Student: The target is the bacterial flagellar secretion chaperone FliS.

Target sequence: MTGGGFRAYQKTEVVTADPKKLVILCYEGAISSLKLAKTKLYAREYEAKGNAVQNALDLLNELRGALDFEKGGEIARNLDLLYAYWTRHIINAGMDQDPRGFDPVISMLEEIKSALEVAYFGSREGPWK

Starting binder: VKDEDLDDDEIKEIAKDVKEFLLDAAKDPDDEDAVAAVIAFALKIGANGPGVKRILDRFFRRR

Tutor: Every structure and outcome here is computed, and none has been tested experimentally.

Student: What happens with methionine in place of the binder's Val1, isoleucine in place of Lys19, alanine in place of Lys44 and tyrosine in place of Phe60?

Tutor: The modelled interface holds level, so the starting design remains the current lead. Tyr60 trades the target's Phe6 for Leu25, and Ile19 settles against target Glu111, Ile112 and Ala115, but the short Ala44 loses target Asp68. Gains and losses may cancel.

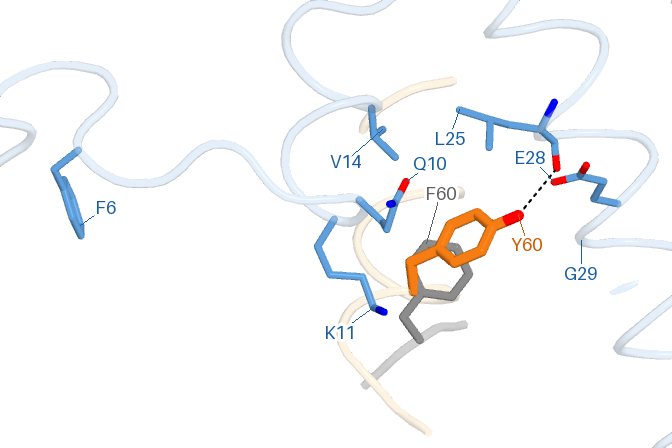
Tyrosine replaces binder Phe60 near target Phe6 and Leu25, with the old side chain gray, the new orange and target residues blue. Only one of the repeated predictions is pictured each time, with dashes for its possible hydrogen bonds; the discussion ignores those that don't recur across predictions.

Student: And lysine in place of Asp8, aspartate in place of Val38, methionine in place of Phe41 and leucine in place of Lys44?

Tutor: The modelled interface deteriorates sharply, leaving no reliable placement for the binder. In the current lead, Asp8 hydrogen-bonds to target Tyr85, Val38 rests on target Tyr120, and Phe41 lies among hydrophobic target residues. Putting charge at 38 could be costly, but no substitution is isolated.

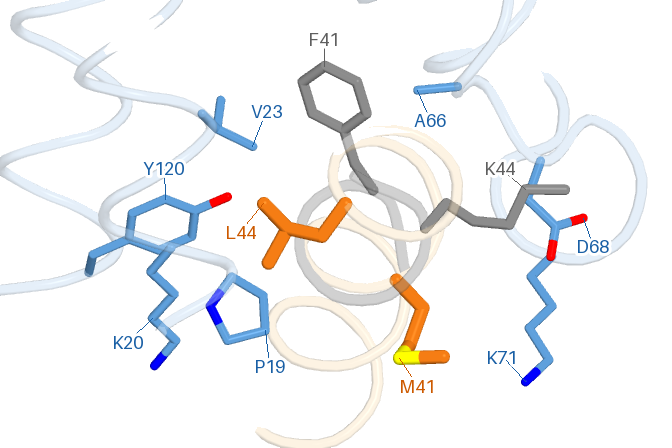
Leucine replaces binder Lys44 and methionine replaces Phe41 near target Val23, Ala66 and Asp68.

Student: What about tyrosine in place of Asp3, arginine in place of Val18, histidine in place of Lys19 and alanine in place of Phe60?

Tutor: The modelled interface deteriorates. Although His19 gains hydrogen bonds, Arg18 abandons the target's Ile75, Leu79, Leu82 and Ile112, and Ala60 loses target Phe6. The greasy patch around position 18 probably suits a charged side chain poorly.

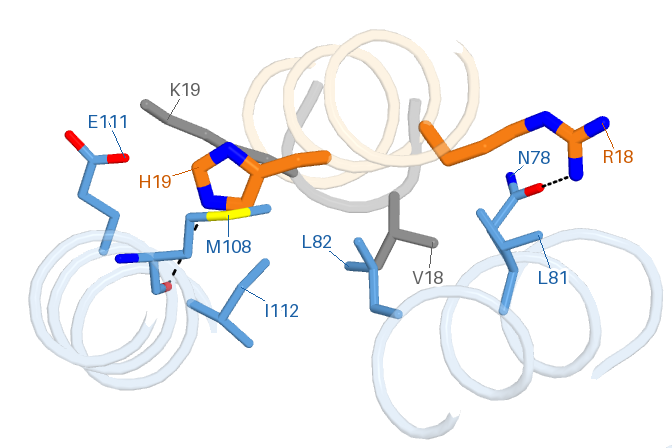
Arginine replaces binder Val18 and histidine replaces Lys19 near target Asn78 and Glu111, with the old binder overlaid on the new pose.

Student: Valine in place of Ala15, alone?

Tutor: No real change. Valine keeps the target's Leu82 and Met108 and also reaches Glu111 and Ile112, while binder Val18 loses target Leu82. The extra bulk fits without evident benefit.

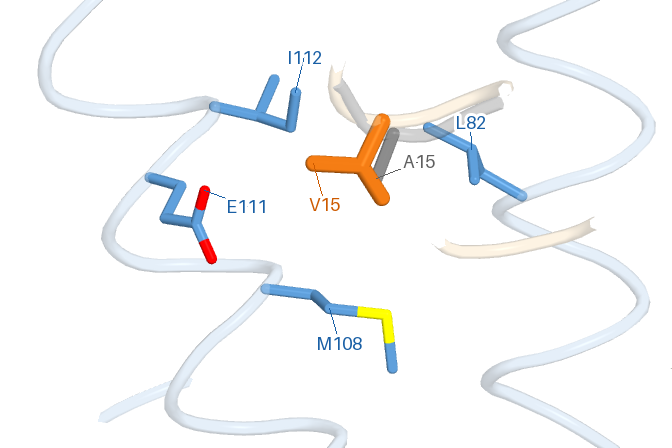
Valine replaces binder Ala15 beside target Leu82, Met108, Glu111 and Ile112.

Student: Valine in place of Ile11?

Tutor: The modelled interface is about the same. The shorter side chain, in the first helix, gives up target Leu82 but retains Tyr85 and Met108, which apparently suffices.

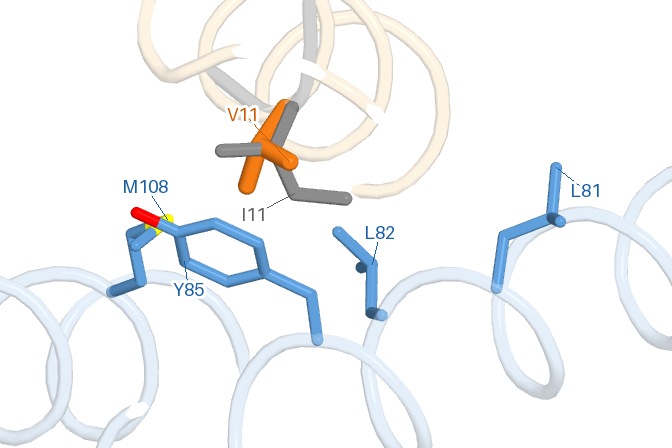
Valine replaces binder Ile11 near target Leu82, Tyr85 and Met108.

Student: Lysine in place of Leu23?

Tutor: Again, little changes. Leucine lies against the target's Ala115 and Val118, whereas lysine makes no lasting contact, so that packing seems dispensable.

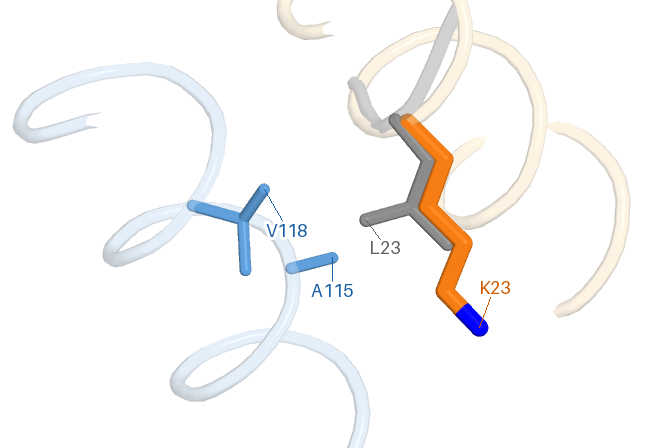
Lysine replaces binder Leu23 near target Ala115 and Val118.

Student: Take methionine in place of Val1, valine in place of Ile14, phenylalanine in place of Leu22 and leucine in place of Arg63.

Tutor: The modelled interface stays level. Phe22 adds target Ile75 and Ile112 but loses Ala119, Val14 lets go of target Leu81, and neither end of the binder engages. There appears to be room for a ring at 22.

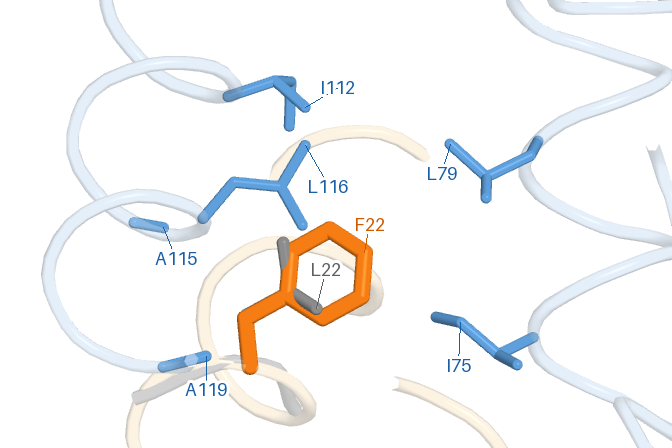
Phenylalanine replaces binder Leu22 among target Ile75, Ile112, Ala115 and Leu116.

Student: How about threonine in place of Lys2, isoleucine in place of Leu22, histidine in place of Asn48 and arginine in place of Asp57?

Tutor: The modelled interface improves, and this becomes the current lead. Ile22 trades target Ala119 for Ile75. In a loop, His48 exchanges a hydrogen bond to target Glu62 for one to the Gly65 backbone, and leans on Ala66. Thr2 and Arg57 make little or no contact, but the credit cannot be divided.

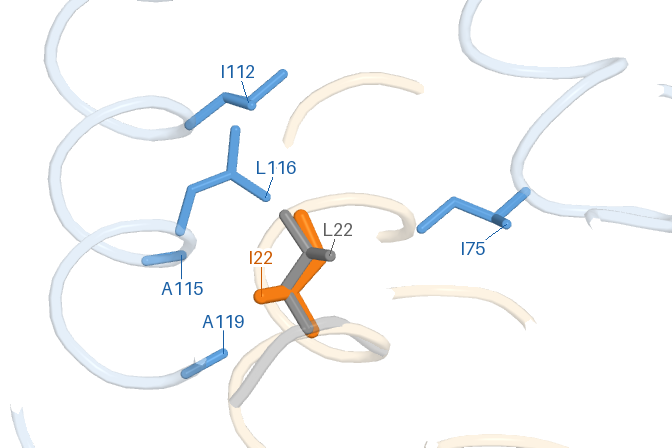
Isoleucine replaces binder Leu22 near target Ile75, Ala115 and Leu116.

Student: Asparagine in place of Leu6, with methionine in place of Val35?

Tutor: This time the modelled interface deteriorates. Polar Asn6 drops leucine's contact with target Leu81, and Met35 only grazes target Ala119. Either could be responsible.

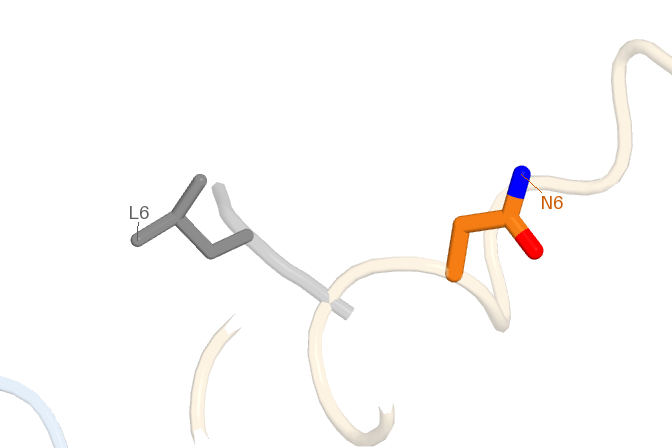
Asparagine replaces binder Leu6, with the old binder overlaid on the new pose and no target residue near enough to draw.

Student: Glutamate in place of Leu43, with tyrosine in place of Phe60?

Tutor: The modelled interface improves, so both carry forward. Leu43 only brushes target Pro19, whereas Glu43 forms a salt bridge with target Lys71. Tyr60 adds target Tyr9 to its Val14 contact, and binder Val35 and Ile39 now meet target Pro127.

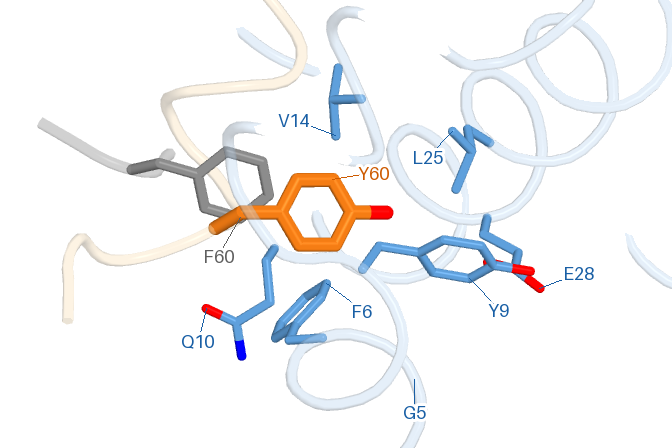
Tyrosine replaces binder Phe60 near target Tyr9 and Val14.

Student: What if phenylalanine goes back in place of Tyr60?

Tutor: It makes little difference, and the current lead keeps tyrosine. The ring moves from target Tyr9 and Val14 to Gln10 and Lys11. Since the hydroxyl seems optional, Glu43 probably accounts for the previous step's gain.

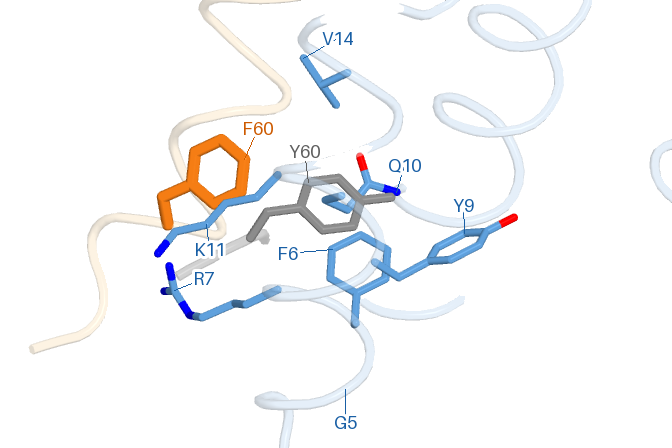
Phenylalanine replaces binder Tyr60 near target Tyr9, Gln10, Lys11 and Val14.

Student: Consider tyrosine in place of Asp3, leucine in place of Ala25, tyrosine in place of Gly46 and tyrosine in place of Val52.

Tutor: The modelled interface deteriorates badly. Asp3, by now salt-bridged to target Arg88, gives way to a neutral hydrogen-bonding partner. Binder positions 25 and 35 both lose target Trp128. These losses may outweigh the new packing of Tyr46 on target Pro19 and Tyr52 on target Leu22.

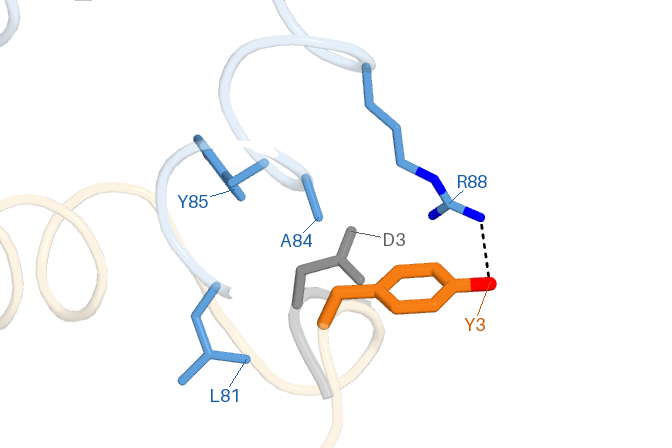
Tyrosine replaces binder Asp3 near target Ala84, Tyr85 and Arg88.

Student: Leucine in place of Val52?

Tutor: With that, the modelled interface improves, giving a new current lead. From the third helix, leucine reaches target Leu22 instead of Cys26 and keeps Glu62. Binder Ala40 gains a backbone hydrogen bond with target Asp68, suggesting that the second helix seats better. Binder Leu6 loses target Leu81, so that contact looks inessential.

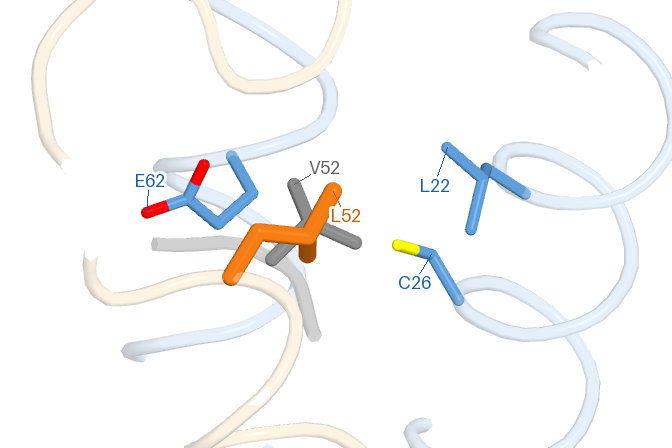
Leucine replaces binder Val52 near target Leu22, Cys26 and Glu62.

Student: Alanine in place of Val38?

Tutor: The modelled interface deteriorates severely from this one substitution. Valine nestles against the target's Tyr120 and Trp128, with a backbone hydrogen bond to Tyr120. Alanine hardly reaches Tyr120, the bond disappears, and binder Ala25 and Val35 lose contacts with the target's tail. Valine's bulk seems to hold this corner together.

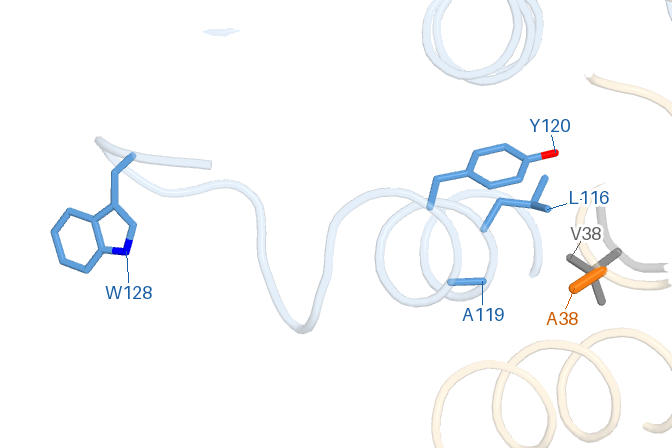
Alanine replaces binder Val38 near target Tyr120 and Trp128.

Student: And phenylalanine in place of Ile22, aspartate in place of Pro29, tyrosine in place of Phe41 and leucine in place of Phe59?

Tutor: The modelled interface deteriorates steeply. Phe41 sits among target Leu67, Ile75, Ala76, Leu79 and Leu116. Tyr41 keeps only Leu67 of these, hydrogen-bonding to target Tyr83 and the Leu63 backbone. Its hydroxyl may draw the ring out of position, though Asp29 and Leu59 also shed contacts. Phe22 seemed tolerable earlier.

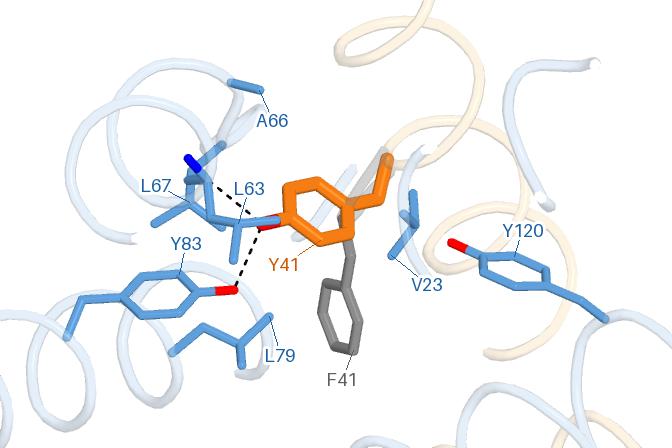
Tyrosine replaces binder Phe41 near target Leu63, Leu67 and Tyr83.

Student: What of aspartate in place of Glu4, isoleucine in place of Val18, valine in place of Phe21 and isoleucine in place of Ala26?

Tutor: The modelled interface deteriorates so far that no trustworthy pose emerges. In the current lead, Val18 and Phe21 share target Ile75, and Ala26 lies against target Val118 and Ala119. Resizing these side chains may spoil the first helix's fit, but there are no new contacts to confirm it.

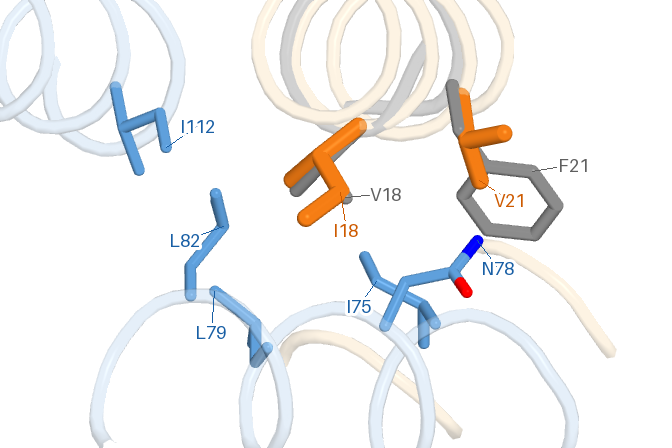
Isoleucine replaces binder Val18 and valine replaces Phe21 near target Ile75, Asn78 and Ile112.

Student: Then methionine in place of Ile14, valine in place of Ala25, leucine in place of Ile45 and aspartate in place of Phe59?

Tutor: The modelled interface deteriorates. Met14 gains target Leu81, but Val25 loses target Trp128, Leu45 loses target Pro19, and Asp59 forfeits the ring's packing on target Gly29, Asn55 and Leu59. The lost packing is a plausible cause.

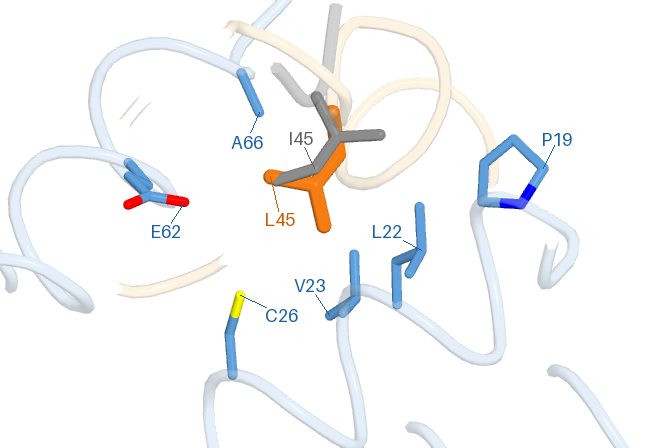
Leucine replaces binder Ile45 near target Pro19, Leu22, Val23 and Ala66.

Student: Which design comes out best overall?

Tutor: The one carrying Thr2, Ile22, Glu43, His48, Leu52, Arg57 and Tyr60. Its interface is confidently predicted and much improved over the start.

Final binder: VTDEDLDDDEIKEIAKDVKEFILDAAKDPDDEDAVAAVIAFAEKIGAHGPGLKRILRRFYRRR

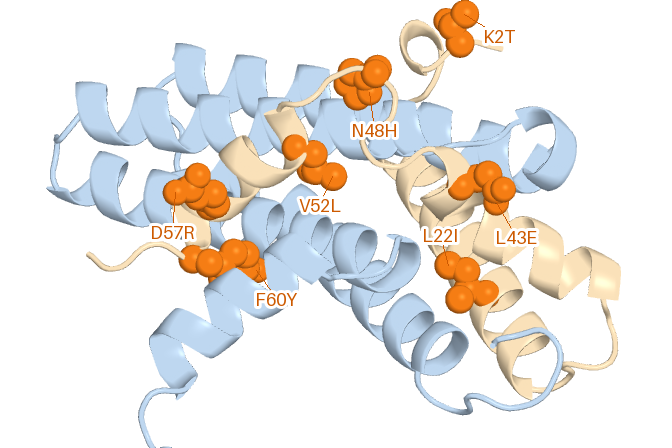
The final complex shows the target in pale blue, the binder in pale orange and the changed side chains as orange spheres.

Student: So what does FliS want from a binder?

Tutor: The predictions favor well-fitted hydrophobic side chains along all three helices. Single substitutions give the clearest support to binder Val38, against target Tyr120 and Trp128, and binder Leu52, against target Leu22. Steps with several substitutions suggest keeping binder Val18, Phe21 and Phe41 around target Ile75, small alanines at 25 and 26, and packing from Ile45 and Phe59.

They also favor acidic residues facing positive charges: binder Glu43 with target Lys71 and, less certainly, binder Asp3 with target Arg88. Binder positions 11, 15, 23 and 60 tolerate some variation. Avoid shrinking Val38 and, more tentatively, putting charge at 18, 38 or 59 or a hydroxyl on the ring at 41.